# Interface substitutions in a minibinder for an ArsR-type helix-turn-helix protein

The target is an HTH arsR-type domain-containing protein, and the sequence used here may represent only one domain of it.

Target sequence: MGASKSEFFSEQQNELASLFKAISHPARVAIIEYLLKVDSCICGDIVNELPLAQPTVSQHLKELKNVGIIKGNIEGTAICYCLNPDTMKKLESYFSGISSELKSKCC

The site combines a helical surface of the target, including V47, Q54, S58, L61, K62 and K65, with strands carrying G72, I74, A78, I79 and Y81. Target loops contribute G44, D45 and T77. The binder is a 71-residue minibinder whose first helix lies against target I74 and T77, while its second runs across the site.

Starting binder sequence: NAAIIRRRLRRNRRRYRAQANQILRIAEQQEQQLEGEEEEEQLQQQVEDAILDIQVGYQHTRRYLLRLLRQ

A model of the two together, with the target as the first chain:
Amino acid sequence: MGASKSEFFSEQQNELASLFKAISHPARVAIIEYLLKVDSCICGDIVNELPLAQPTVSQHLKELKNVGIIKGNIEGTAICYCLNPDTMKKLESYFSGISSELKSKCC
Amino acid sequence: NAAIIRRRLRRNRRRYRAQANQILRIAEQQEQQLEGEEEEEQLQQQVEDAILDIQVGYQHTRRYLLRLLRQ
Repeated sequence: MGASKSEFFSEQQNELASLFKAISHPARVAIIEYLLKVDSCICGDIVNELPLAQPTVSQHLKELKNVGIIKGNIEGTAICYCLNPDTMKKLESYFSGISSELKSKCC
Repeated sequence: NAAIIRRRLRRNRRRYRAQANQILRIAEQQEQQLEGEEEEEQLQQQVEDAILDIQVGYQHTRRYLLRLLRQ
């Protein structure tokens, strides 16, 4: 069994790859877009609030939470999920950096 | 029958609350035994995942029963 690919890459490269993997599903894109339309958080009736009819909604939420795209907060006996703006800023900064580099390196 | 469905709704809610409270109580006991920030974070993630699972199950059953009640 060979070495893990994560050992050959920087911590930032592995983190970004994990973030991209977590958002590379249409259902998870839909969850993110829905959270942006509401008050950034879903509390209470998660199954009824999300525009997903699939029985795997909890797995999609866990995938986003595991990489920090959303944060869970337990309130009483229920959990709320909110978008994590710090994680979104990391993604924004990465792509902004690429755009800036491309402008300086011209065709 | 509406009376039967409403009884199931109450039972479903009580079951959910009992399950969630048990998870939280056990987690508090386990947290007292942990040493280190990483172990506490891992426990917190496990608790959140467990609460989500029972919450989704509760909400699915509740939605089904409410639909029956409207018939």

All structures and outcomes here are computed predictions rather than measurements, and real binding may differ. Each mutant is made from, and compared with, the current lead, meaning the best design up to that point. Substitutions always refer to binder residues.

## The strands and the T77 loop

The first mutant carries Y16R, replacing a first-helix tyrosine that hydrogen-bonds to the backbone of target T77. The result is a large predicted loss, and the binder can no longer be placed reliably. Arginine can also donate hydrogen bonds, but its flexible, charged side chain is probably a poor substitute for a rigid ring beside this loop.

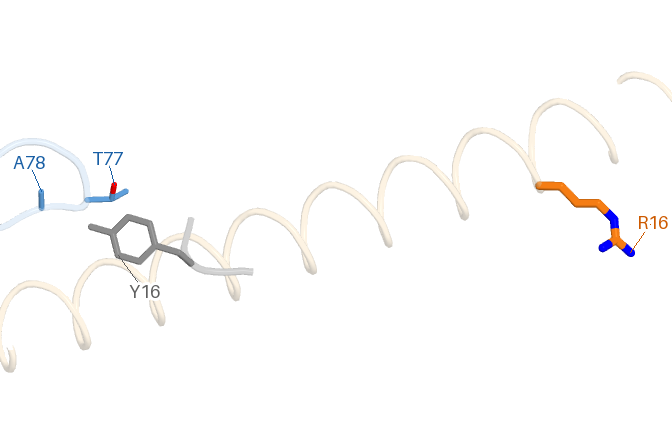
Y16R is overlaid on the earlier design's pose, with the old side chain in gray, the new one in orange and target T77 and A78 in blue. These views use one predicted model apiece and draw its polar contacts as dashes; the text counts only contacts that most of the models share.

Q44A and E48Y alter the second helix. Binder Q44 grazes target I74, while E48 forms a salt bridge with target K65 and rests against G72, I74 and I79. A large predicted loss follows, with no dependable binding geometry. Trading a charge pair for a bulky ring is a plausible cause, although Q44A may contribute.

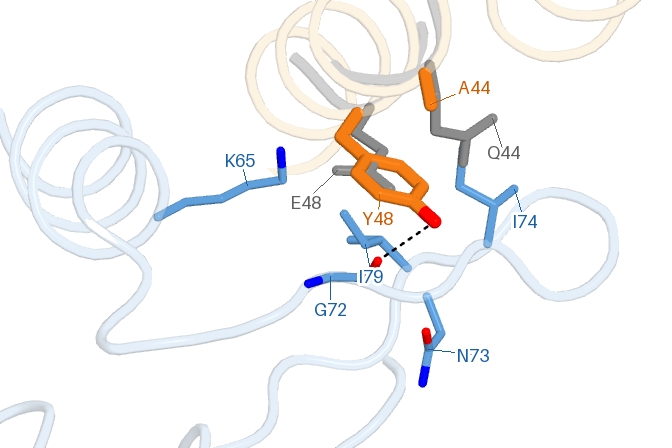
E48Y and Q44A are shown with target K65, G72, N73, I74 and I79.

V47T puts a similarly shaped but polar residue in place of a binder valine that only brushes target I74. It gives a predicted gain and becomes the current lead. The threonine contact is just as marginal, but elsewhere binder R62 acquires a salt bridge with target D45, so the benefit may be indirect.

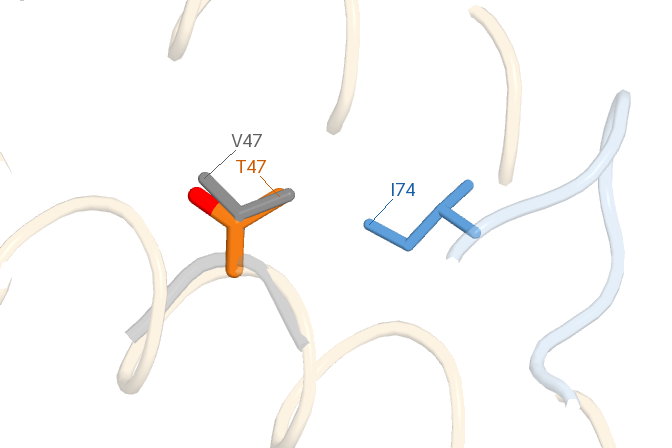
Binder V47T is shown beside target I74.

## The helical surface and its periphery

The next mutant combines N21S, at the fringe of target T77, with V56H, at a valine lying against target V47. The predicted loss is large, and the arrangement of the complex becomes uncertain. Histidine may be too large or polar for this nonpolar contact, but its effect cannot be separated from that of N21S.

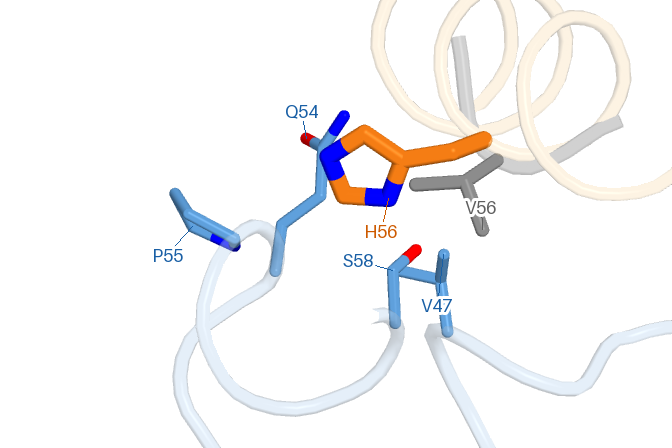
V56H is overlaid on the earlier design's pose near target V47, Q54, P55 and S58.

Q45S shortens a glutamine that hydrogen-bonds to target K65, and Q46R changes a neighbor with no persistent target contact. Together they yield a predicted gain, and both are carried forward. Binder S45 keeps the bond to K65, R46 finds no partner, and binder H60 loses the hydrogen bond and packing it had with target Q54. These contacts do not explain the gain.

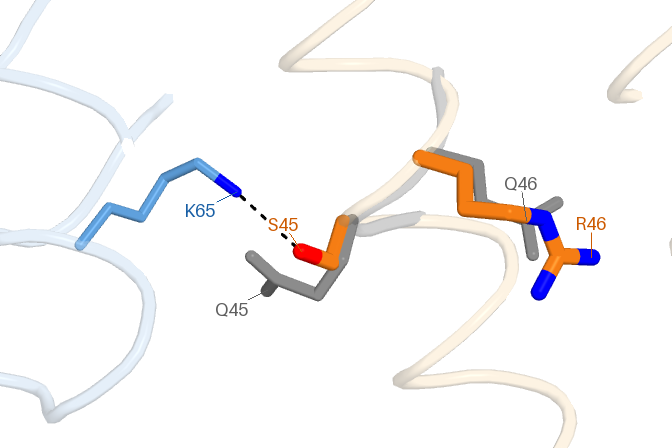
Q45S and Q46R are shown with target K65.

V56Y introduces an aromatic ring where the binder's valine meets target V47. On its own, this substitution causes a large predicted loss. The tyrosine still contacts target V47, and binder T47 now rests on target I74. The extra bulk may disturb how the helix sits even though contact is preserved.

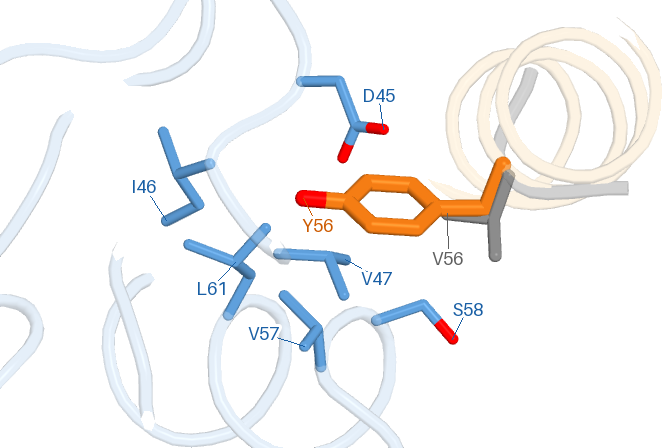
V56Y is shown among target D45, I46, V47, V57, S58 and L61.

Q22R and E40K make the binder more positive at positions that lack stable target contacts. The prediction is essentially unchanged, and the current lead stays. Neither new side chain engages the target, which probably accounts for the tolerance.

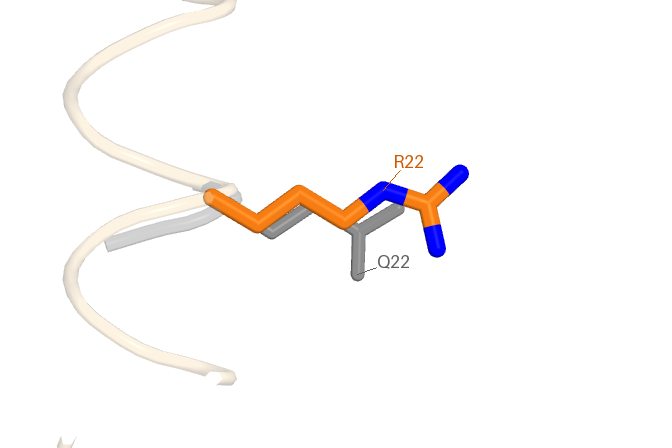
Q22R is shown, with no target residue close enough to draw.

## The first helix and positions outside the site

N21R and L24F enlarge neighboring first-helix residues: N21 lightly touches target T77, and L24 sits against target I74. This pair produces a large predicted loss. Binder F24 remains on I74, whereas R21 makes no lasting contact. The ring may fit less well than leucine, though the arginine could also be responsible.

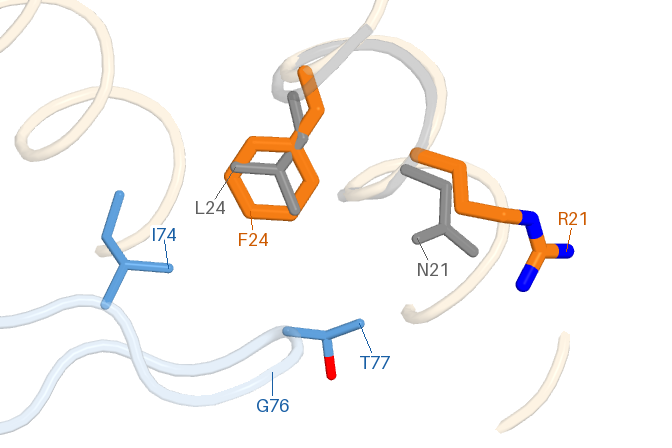
L24F and N21R are shown with target I74, G76 and T77.

E40K is next paired with L68R; neither original residue has a consistent partner on the target. There is no appreciable predicted change, and the pair is not retained. Both new side chains also stay free of the target, suggesting that charge at these positions matters little.

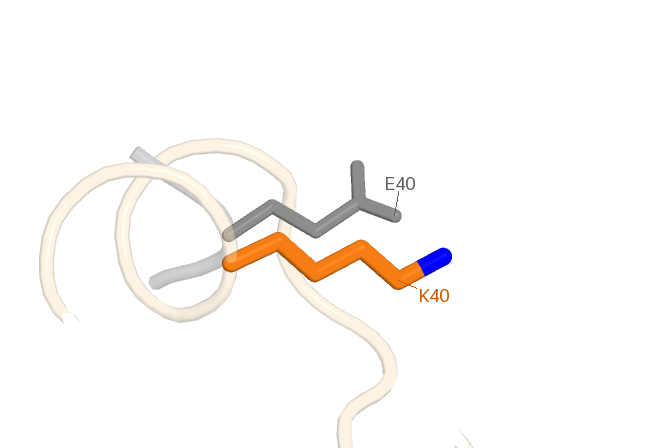
E40K is shown, with no target residue within drawing range.

Y16R is now made in the current lead containing V47T, Q45S and Q46R, where the tyrosine still bonds to the backbone of target T77. Again the predicted loss is large. No reliable placement emerges, so the accumulated substitutions apparently cannot compensate for arginine here.

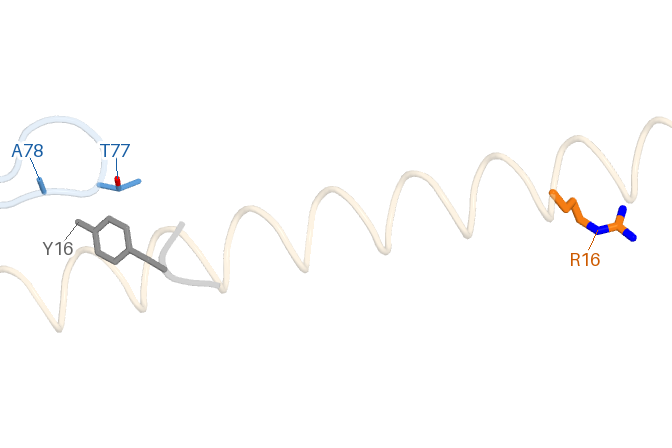
Y16R is superimposed on the current lead's pose beside target T77 and A78.

Y16F removes the hydroxyl from that same T77-bonded tyrosine, and the accompanying Q44L replaces a glutamine that skims target I74. The mutant shows a predicted loss. Binder F16 lies against T77 without the hydrogen bond, and L44 remains peripheral. Target Q54 gains packing from binder V56 and H60 and a hydrogen bond from H60. The missing hydroxyl may outweigh these additions, although an effect of Q44L cannot be excluded.

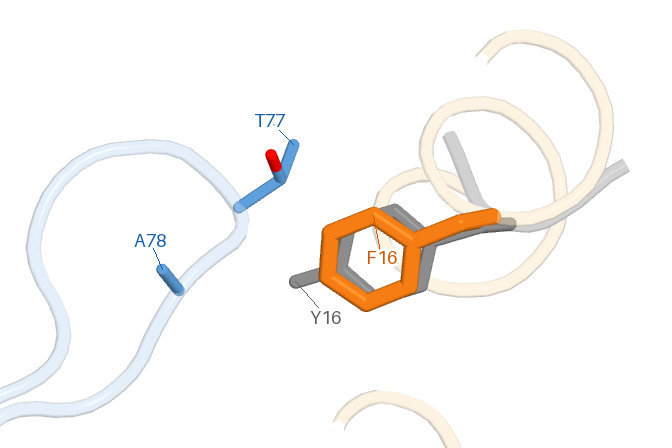
Y16F is shown with target T77 and A78.

Y16S keeps a hydroxyl but removes the ring that holds it out toward the backbone of target T77. A predicted loss results, smaller than with arginine. Serine makes no stable contact, and packing lapses between binder Q55 and target A78 and between binder V56 and target V47, while binder Q59 gains a hydrogen bond to target N48. Taken together, the position 16 mutants suggest that both the hydroxyl and its rigid support matter.

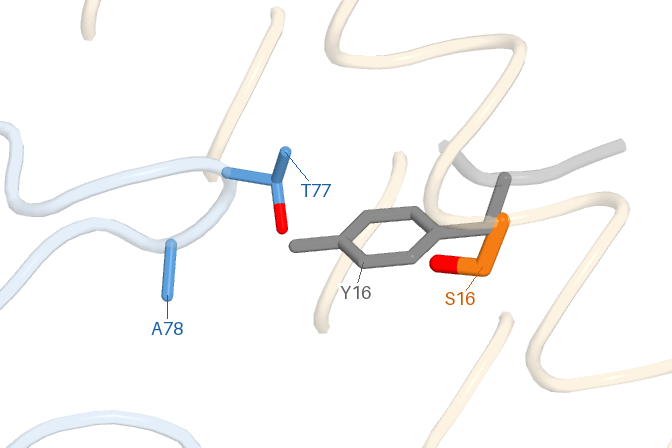
Y16S is shown next to target T77 and A78.

## The center of the second helix

N21A trims a residue at the margin of target T77, while I51Q replaces an isoleucine nestled against target A78 and I79. The outcome is a large predicted loss, without a well-defined complex. A polar amide would be costly to bury on this nonpolar patch, making I51Q the likelier cause, though it is not tested alone.

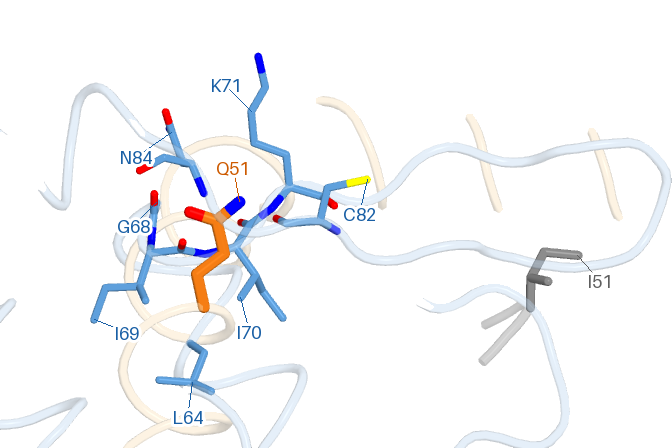
I51Q is overlaid on the earlier design's pose, with target L64, G68, I69, I70, K71, C82 and N84 drawn.

D49A removes an aspartate that lies against target K62 and forms a salt bridge with K65, and V56A shrinks the valine on target V47. Their combination brings a large predicted loss and leaves the binder's position unresolved. Alanine offers no charge and less nonpolar surface, so either substitution could be responsible.

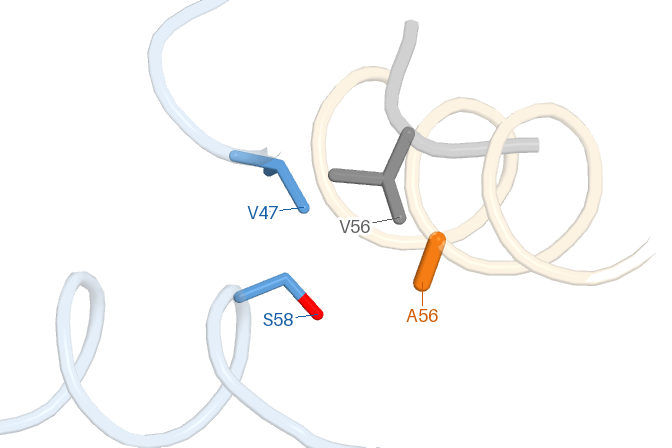
V56A is shown with target V47 and S58.

L52V shortens the leucine seated among target S58, L61, K62, I79 and Y81. Although chemically conservative, it leads to a large predicted loss. Valine retains K62, I79 and Y81 but no longer reaches S58 or L61. Binder V56 picks up target S58, and binder E48 loses target G72. Leucine's length appears necessary to fill the space between the target's helix and strand.

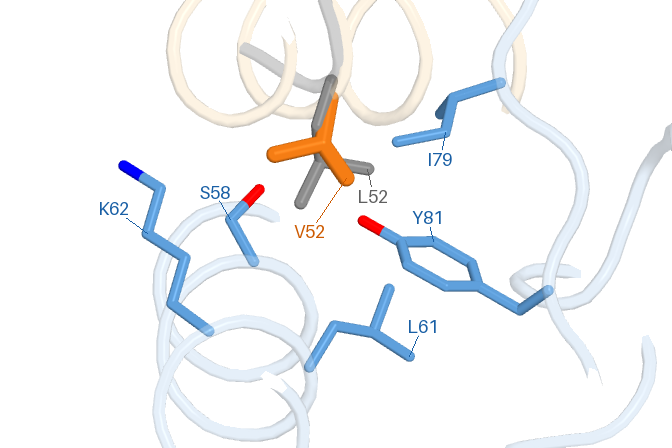
L52V is shown among target S58, L61, K62, I79 and Y81.

L24F, at the contact with target I74, returns alongside D53P, which replaces an aspartate salt-bridged to target K62. The predicted loss is large, and no trustworthy arrangement is found. Proline removes the charge and lacks the backbone amide hydrogen used within a helix, so it may distort this segment. L24F, present in an earlier loss, may add to the effect.

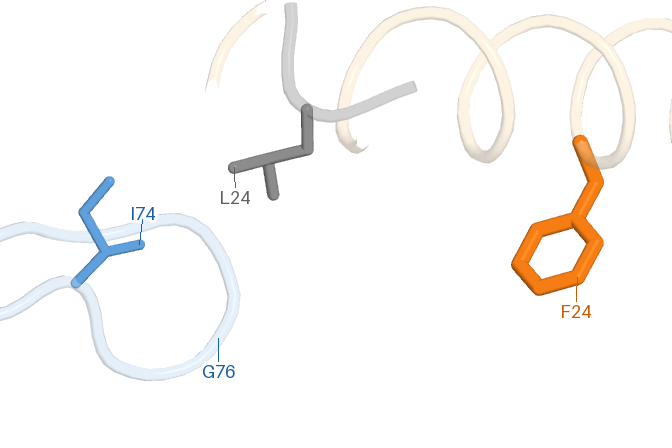
L24F is overlaid on the earlier design's pose near target I74 and G76.

## The edges of the helical surface

N21L and S45W put larger, hydrophobic side chains where asparagine grazes target T77 and serine hydrogen-bonds to target K65. This mutant registers a predicted loss. Binder L21 now rests on T77, and W45 covers target K65 and N66, with a backbone hydrogen bond to K65. The added packing does not explain the result; a small polar residue may simply suit the lysine's surroundings better.

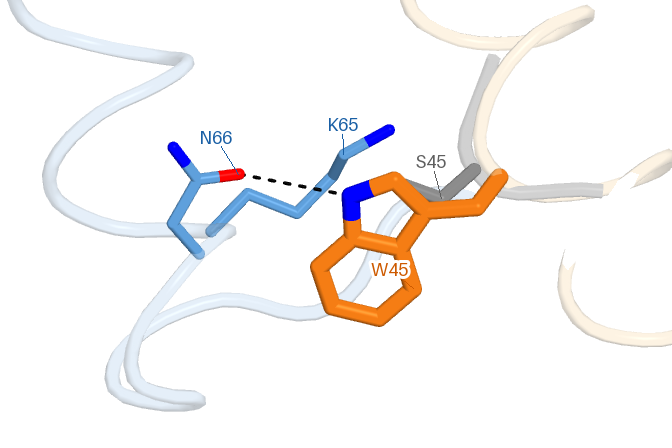
S45W is shown with target K65 and N66.

E40K and H60M change residues that have no persistent target contact in the current lead. The pair delivers a predicted gain, and both are kept. Binder K40 still has no partner, whereas M60 settles against target V47 and Q54. Methionine's flexible, nonpolar chain plausibly extends the patch beside binder V56. E40K also occurs in two neutral mutants, which points toward H60M, although that substitution is never tested alone.

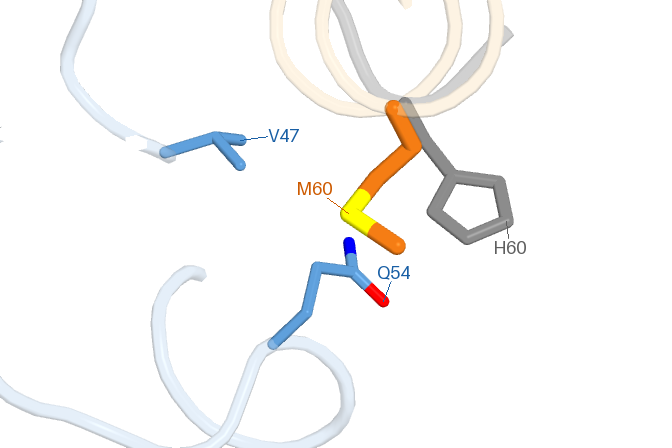
H60M is shown with target V47 and Q54.

## The interface as a whole

The best design carries E40K, Q45S, Q46R, V47T and H60M. It represents a large predicted gain over the start, and its interface is modelled with confidence.

Final binder sequence: NAAIIRRRLRRNRRRYRAQANQILRIAEQQEQQLEGEEEKEQLQSRTEDAILDIQVGYQMTRRYLLRLLRQ

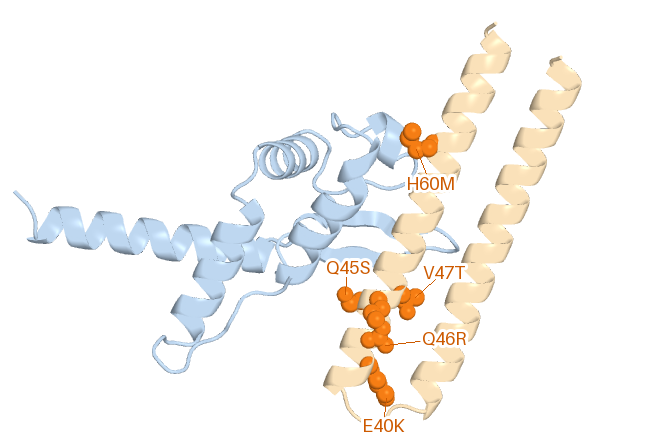
The final complex is shown with the target in pale blue, the binder in pale orange and side chains that differ from the start as orange spheres.

The predictions favor a closely fitted nonpolar center. Binder L52 reaches between the target's helix and strand, I51 covers target A78, and a compact V56 shares target V47 with M60 and R63. Beside this center, acidic binder residues E48, D49 and D53 pair with target K65 and K62, and the small, polar S45 bonds to K65. Binder Q55 and Q59 use their amides to bond to the target backbone around G44 and, for Q55, at I79. On the first helix, tyrosine is favored at position 16 for its bond to target T77, with A20 and L24 resting on target T77 and I74.

The evidence is most direct for binder Y16, L52 and V56, where single substitutions give predicted losses; the other interface preferences rest on paired substitutions or modelled contacts. The predictions argue against replacing Y16, shortening L52 or placing a ring at position 56. More tentatively, they disfavor removing the acidic contacts, making position 51 polar, enlarging L24, placing tryptophan at 45 or introducing proline into the second helix. Added positive charge appears tolerated at binder positions 22, 40, 46 and 68, which make no stable contact with the target.